A tryptophan on a helix, beside a run of strands that carries another, is the landmark of this site. The target is a longin domain-containing protein from Bifidobacterium, possibly just one domain of it, and the binder is a helical miniprotein of 71 residues. Every structure here, and every verdict on whether binding rises, falls or holds, is computed rather than measured.

Target sequence: MKPGTPLRRERVTTMSDEYVFHSWRWNRIPSNDGYLYLEMSQNPVPYHIARCFEGEIDDHTCQALALSSCRISCMATDVVRGRMPSSKLQRTATGQCLKRLDTMCIILERESRKNPERGHPMGILPVVPQSINGMLVSPTRLETTAHLTIGFVHHWVNIVLQCNGSRWMCVLADVG

Starting binder: MSKIFEILEELIESVTDPKVKIALIFLYQAFEYAKDKGQLSDEEAKEMAKFYLQTFGKGYKPAKEFLKKFE

Co-folded model of the target and the binder:
Amino acid sequence: MKPGTPLRRERVTTMSDEYVFHSWRWNRIPSNDGYLYLEMSQNPVPYHIARCFEGEIDDHTCQALALSSCRISCMATDVVRGRMPSSKLQRTATGQCLKRLDTMCIILERESRKNPERGHPMGILPVVPQSINGMLVSPTRLETTAHLTIGFVHHWVNIVLQCNGSRWMCVLADVG
Amino acid sequence: MSKIFEILEELIESVTDPKVKIALIFLYQAFEYAKDKGQLSDEEAKEMAKFYLQTFGKGYKPAKEFLKKFE
Repeated sequence: MKPGTPLRRERVTTMSDEYVFHSWRWNRIPSNDGYLYLEMSQNPVPYHIARCFEGEIDDHTCQALALSSCRISCMATDVVRGRMPSSKLQRTATGQCLKRLDTMCIILERESRKNPERGHPMGILPVVPQSINGMLVSPTRLETTAHLTIGFVHHWVNIVLQCNGSRWMCVLADVG
Repeated sequence: MSKIFEILEELIESVTDPKVKIALIFLYQAFEYAKDKGQLSDEEAKEMAKFYLQTFGKGYKPAKEFLKKFE
């Protein structure tokens, strides 16, 4: 019933540079695609997660990772703009990640004070996720870019999720 | 297509580090997928690429040269 499903499992981590360089236009990197259904967005949020290793990850696991990345992206943005304490992420993000978000919050607060006209009047508007695009660079590391909006302004957040044993943690959240 | 795809193709062909090359190919294919689905405009794809490389291409010379081409 499922023809062509067996993957040989070694294509990503042991790929020769020759196959990558010569076939990339014709051979798509395998991906998991789907939609996230979130209360903060009335439209489904599409996700596209490429795999850079041979093997499969089930659709449910991939959707859960995309959802985690999406939620962390929105929360990190709220931390940076001063709407949420970074401690709300302490169970899902490393201490180093939280320190970077706190530093960015201080920087943006300082800029807002110096230039009140540019201290974005949409600070009360919600973050709305639009899409998640990412790459599983290994079975234990996901790199994503989230497209978000606040009002009419587009924002990008880069997230790295790293599996430490059986738990995935955000080790980098770079809010743009 | 757009300028970003031309720049990415040029980088993919010239980069020798396999990890960087794979990341650039991923970026190209993700942009192409998103554009085909109407999820990103050319300008949004350009902004996504710039920000992605600022985070993940930090300190790598070909990524710096790529970012200059958007200025």

The starting binder, for which no reliable bound position is predicted, serves as the initial working design. Each mutant is made from the working design and compared with it.

What does T55L do in the binder's third helix, where Thr55 has no assignable contacts so far?

Result: The substitution is computed to be unfavorable. The mutant's placement is also uncertain, so contacts offer no explanation.

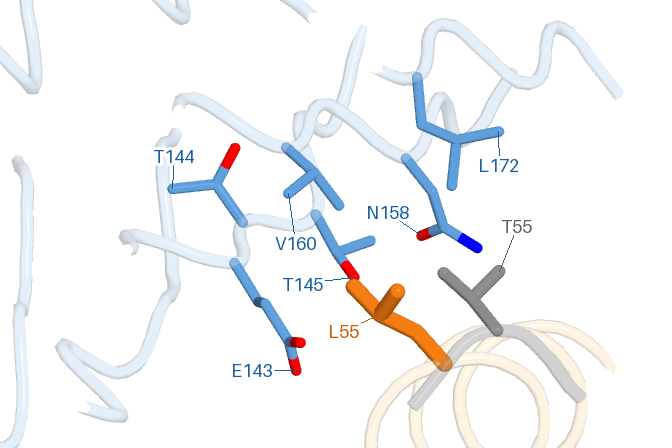
T55L near target Thr145, Asn158 and Leu172, with the old binder overlaid on the new pose, the old side chain gray, the new one orange and target residues blue. Only one of the repeated predictions is pictured each time, with dashes for its possible hydrogen bonds; a bond that most other predictions lack is treated as absent in the text.

How does E44I fare in the same helix, where Glu44 likewise has no defined partner?

Result: This mutant is computed to be favorable and becomes the working design. The binder now docks convincingly, with Ile44 against target His147 and His154. A nonpolar side chain may cover these rings more readily than a charged one, though shape could matter as much.

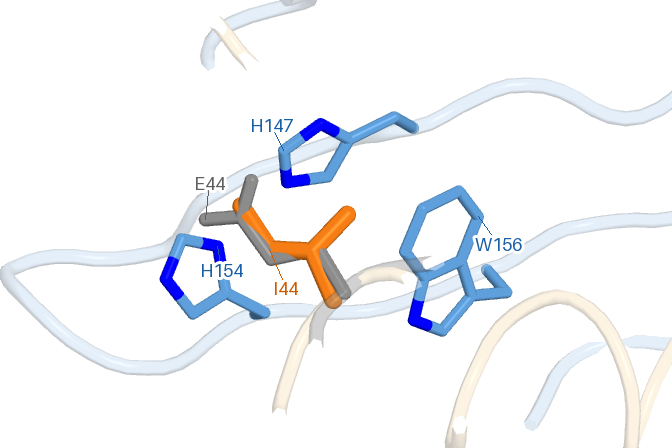
E44I beside target His147, His154 and Trp156.

What if I44L puts an isomer in place of the isoleucine resting on those histidines?

Result: It is computed to be strongly unfavorable, and the docking becomes uncertain again. Since leucine is similarly hydrophobic, isoleucine's branching next to the backbone is probably important to the fit.

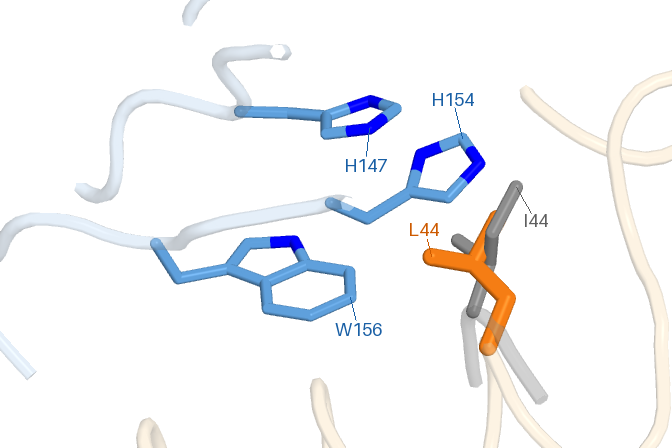
I44L beside target His147, His154 and Trp156.

In the second helix, binder Tyr33 lies against target Asp33, Tyr47 and His48 and hydrogen-bonds to the backbone of Tyr47. What comes of Y33L?

Result: The change is computed to be very unfavorable, with no dependable placement. Leucine has neither the broad ring nor the hydroxyl, and either loss could be responsible.

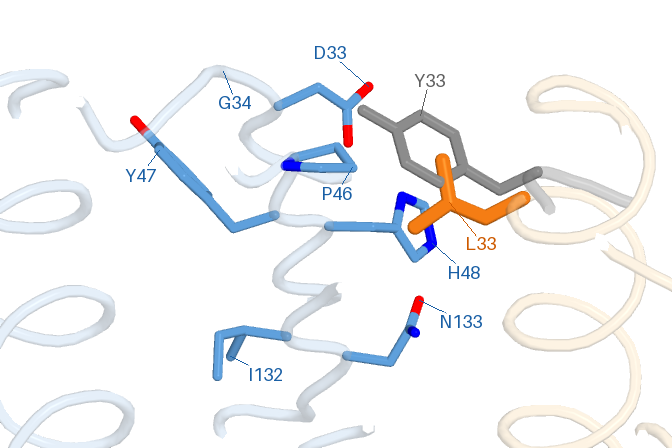
Y33L, overlaid on the earlier pose, near target Asp33, Tyr47 and His48.

Binder Tyr52, in the third helix, rests on target Thr145. What is the effect of Y52T?

Result: Threonine is computed to be highly unfavorable and leaves the binding mode unresolved. It keeps a hydroxyl but probably lacks the reach and surface to cover that strand.

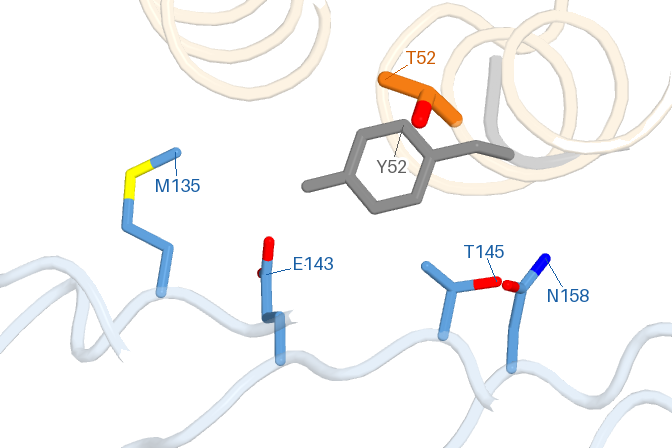
Y52T, overlaid on the earlier pose, near target Met135, Glu143 and Thr145.

Binder Thr55 now hydrogen-bonds to target Asn158 and Asp174 and nestles against Asn158 and Leu172. How does T55M compare?

Result: Computed to be unfavorable, the mutant has no trustworthy docking. Like leucine before it, methionine is larger and lacks the hydroxyl that these polar neighbors appear to suit.

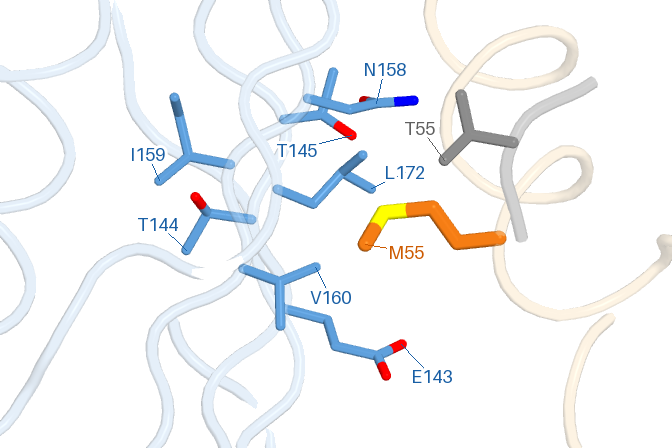
T55M among target Asn158, Val160 and Leu172.

Binder Ile12, in the first helix, touches target Trp24. What happens with I12M?

Result: The substitution is computed to be about neutral, and the working design keeps isoleucine. Met12 still meets Trp24, although binder Glu9 loses its contact with that ring and binder Glu13 its hydrogen bond to it. A nonpolar chain of similar volume seems to serve about equally well.

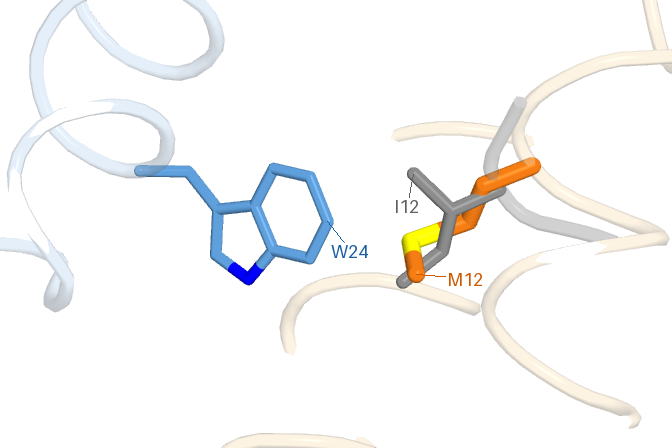
I12M next to target Trp24.

Binder Gln29, in the second helix, contacts target Arg28, Ile29 and His48, hydrogen-bonding to His48 and the Ile29 backbone. What follows from Q29D?

Result: Aspartate is computed to be strongly favorable and joins Ile44 in the working design. It retains only the contact with target Ile29 and the bond to His48. Elsewhere, binder Ile12 and Glu13 reach target Phe21, and binder Phe26 reaches target Thr145. Binder Glu13 loses its bond to Trp24, and binder Ile25 leaves target Ile29. The short carboxylate may suit the histidine while letting the helices settle more snugly.

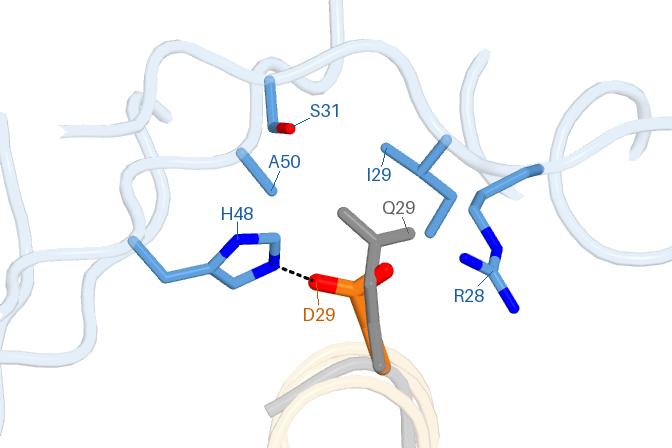
Q29D among target Arg28, Ile29 and His48.

Binder Met48, in the third helix, lies across target Thr145 and Trp156. What does M48F bring?

Result: The ring is computed to be very unfavorable. Phe48 keeps those partners and adds target Asn133, but binder Phe26 and Tyr52 come away from Thr145. Its rigid bulk probably displaces its neighbors.

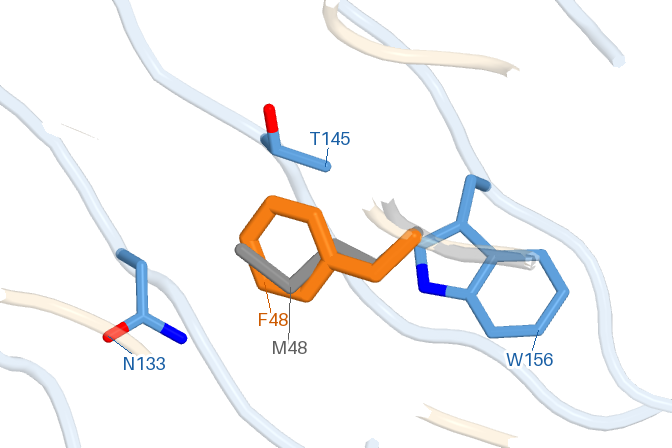
M48F near target Asn133, Thr145 and Trp156.

What about F26L, at the second-helix phenylalanine that covers target Asn133, Gly134, Met135 and Thr145?

Result: This is computed to be highly unfavorable, and no clear complex emerges. Glycine leaves a flat patch on a strand, which a ring likely covers better than leucine can.

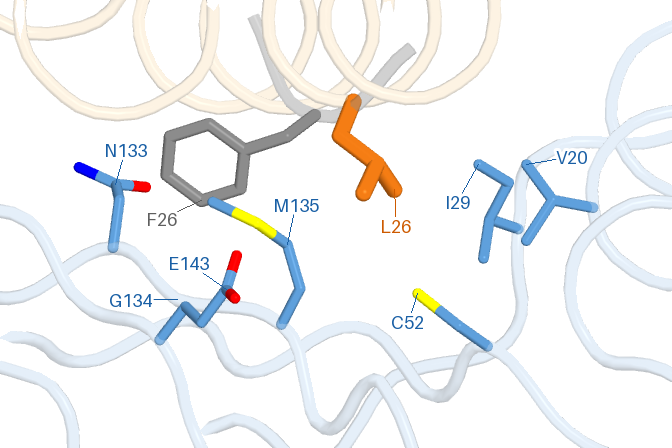
F26L near target Asn133, Gly134 and Met135.

Next door, binder Ile25 sits against Val20, Phe21 and Trp24 of the target's helix. How does I25M turn out?

Result: Methionine is computed to be strongly unfavorable despite touching the same residues. Binder Glu13 loses target Phe21, and binder Met48 loses target Thr145. The longer chain may shift the binder, though the local contacts do not explain so large a penalty.

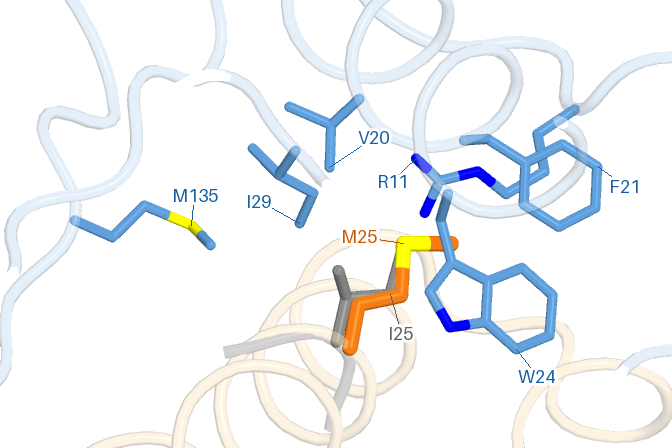
I25M against target Val20, Phe21 and Trp24.

What does T55Q make of the binder threonine that bonds to target Asn158 and Asp174 and touches Leu172?

Result: Glutamine is computed to be very unfavorable, with the binder's position left in doubt. It can form hydrogen bonds, so polarity alone seems insufficient. Together with leucine and methionine, it suggests that this spot suits a short side chain.

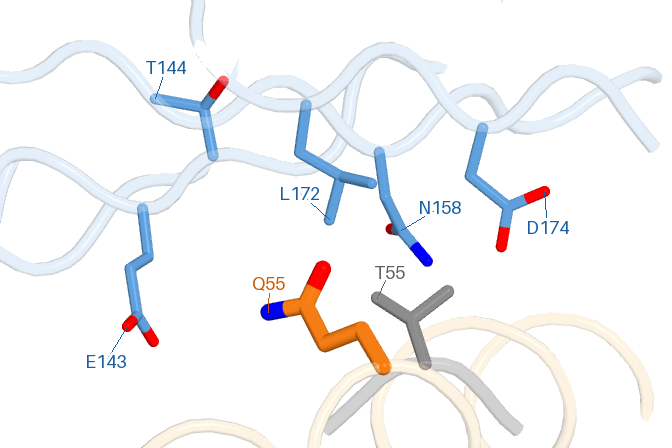
T55Q near target Asn158, Leu172 and Asp174.

The adjacent binder residue, Phe56, leans on target Glu143, Asn158 and Val160. Where does F56I lead?

Result: The mutant is computed to be strongly unfavorable, and Ile56 makes no lasting contact with the target. Binder Pro18 also leaves target Asp17, binder Tyr52 leaves Thr145, and the backbone of binder Phe51 loses its hydrogen bond to Asn158. The ring's reach probably helps seat the whole helix.

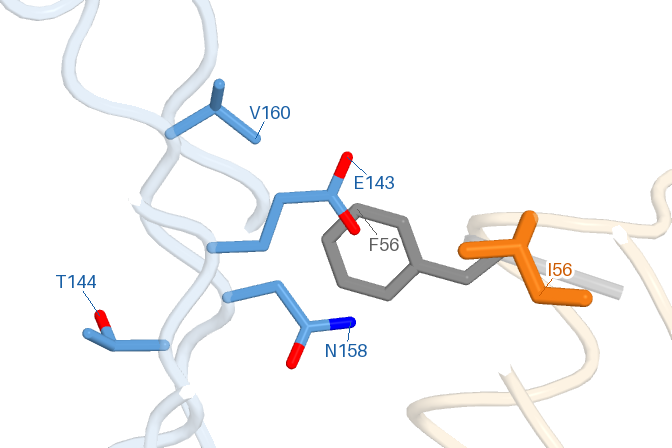
F56I near target Glu143, Asn158 and Val160.

What is the effect of M48I on the binder methionine spanning target Thr145 and Trp156?

Result: Isoleucine is computed to be highly unfavorable and yields no reliable docking. With both a ring and a branched chain faring badly, methionine's slim, flexible shape looks like the useful feature.

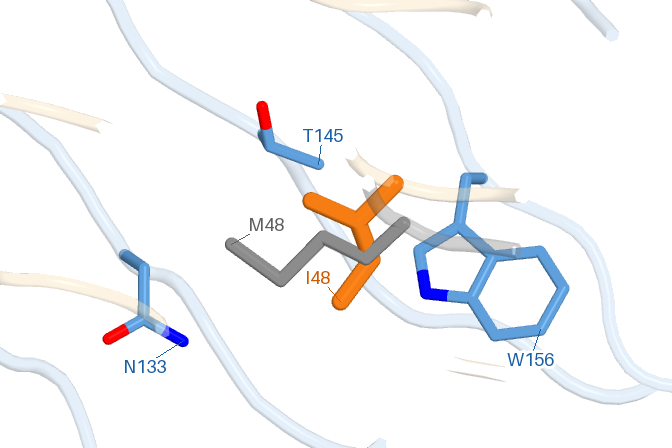
M48I near target Asn133, Thr145 and Trp156.

Binder Ile12 now contacts both Phe21 and Trp24 of the target. How does I12W do?

Result: It is computed to be very unfavorable, and the binder no longer settles in a clear position. Methionine was tolerated here in an earlier working design, so the indole's size is the likely problem.

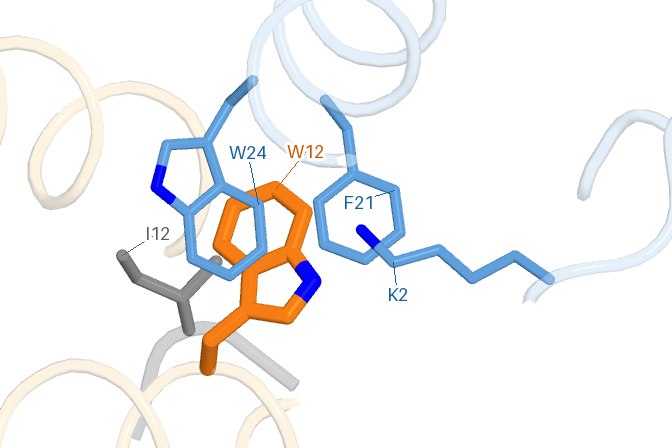
I12W, overlaid on the earlier pose, near target Phe21 and Trp24.

In the third helix, binder Glu47 lies along target Trp156. What happens when E47D shortens it?

Result: The shorter acid is computed to be strongly unfavorable, with an uncertain binding mode. The charge is unchanged, so glutamate's extra methylene may be what lets it rest on the ring. Aspartate also tends to weaken helices.

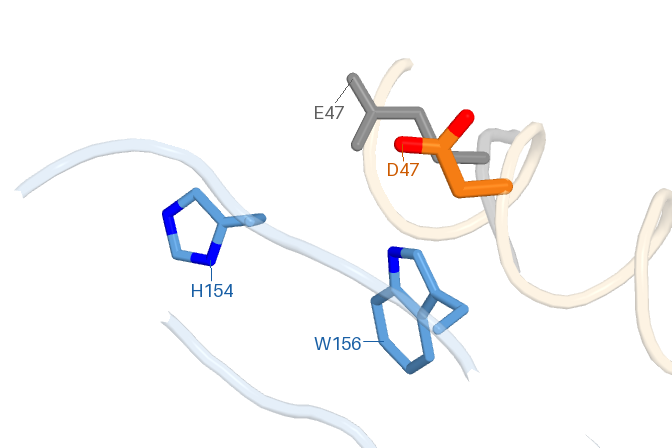
E47D beside target His154 and Trp156.

What does Y52Q do where binder Tyr52 meets target Thr145?

Result: Glutamine here is computed to be very unfavorable, and no convincing complex forms in the model. It is longer than threonine yet also fares badly, which points to the value of the aromatic ring.

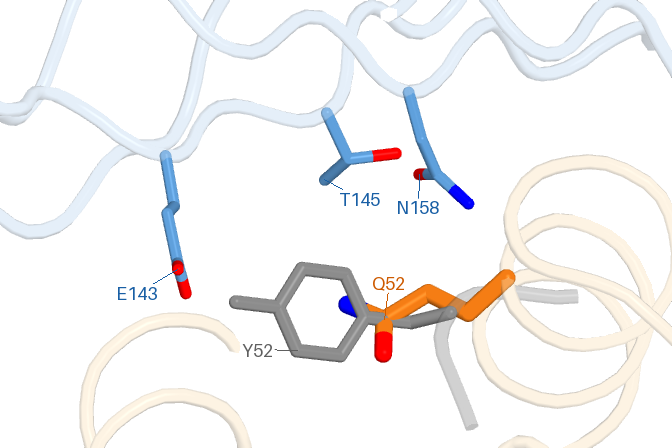
Y52Q, overlaid on the earlier pose, near target Glu143, Thr145 and Asn158.

Binder Ala34, in the second helix, has no persistent contact with the target. What comes of A34N?

Result: Asparagine is computed to be favorable and enters the working design. Asn34 hydrogen-bonds to target Asn133, and binder Ile22 gains a contact with target Ser16. Binder Asp36 loses its salt bridge to target Arg28, and binder Phe51 its contact with target Val157. The amide probably helps by reaching a polar partner that alanine cannot.

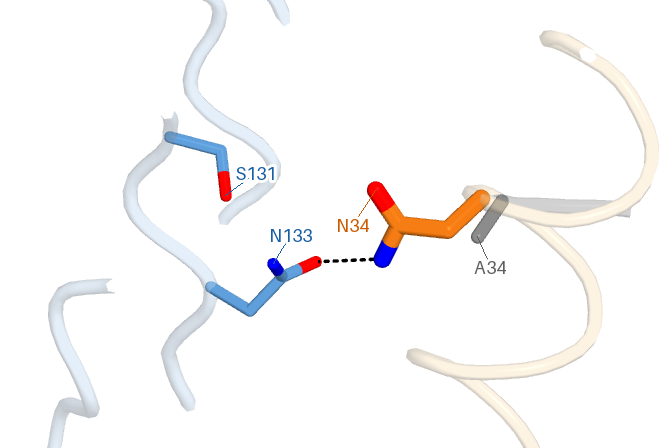
A34N beside target Ser131 and Asn133.

The best design overall is E44I+Q29D+A34N, which has a confidently modelled interface and is predicted to bind far better than the starting binder.

Final binder: MSKIFEILEELIESVTDPKVKIALIFLYDAFEYNKDKGQLSDEIAKEMAKFYLQTFGKGYKPAKEFLKKFE

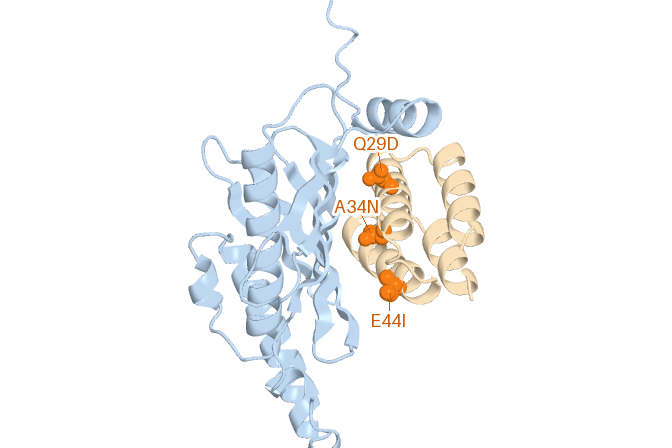
The whole final complex, with the target pale blue, the binder pale orange and the side chains changed by E44I+Q29D+A34N as orange spheres.

What, then, does this target want from a binder? The predictions favor closely fitted nonpolar side chains against its helix at Val20, Phe21 and Trp24: isoleucine at binder position 25, and isoleucine or perhaps methionine at 12. Across the target's strands, they favor the binder's aromatic Phe26, Tyr33, Tyr52 and Phe56, with flexible Met48 and full-length Glu47 on target Trp156. Binder Phe51 also makes broad contact there, though it is untested. Isoleucine is preferred at binder position 44, even though it is not among the steady contacts in the final model.

At the polar spots, the predictions favor short hydrogen-bonding side chains: binder Asp29 for target His48, binder Asn34 for target Asn133, and binder Thr55 for target Asn158 and Asp174. They argue against replacing the tested aromatic rings, putting large rings at binder positions 12 or 48, lengthening 55, or assuming that swaps as mild as I44L, I25M and E47D are safe.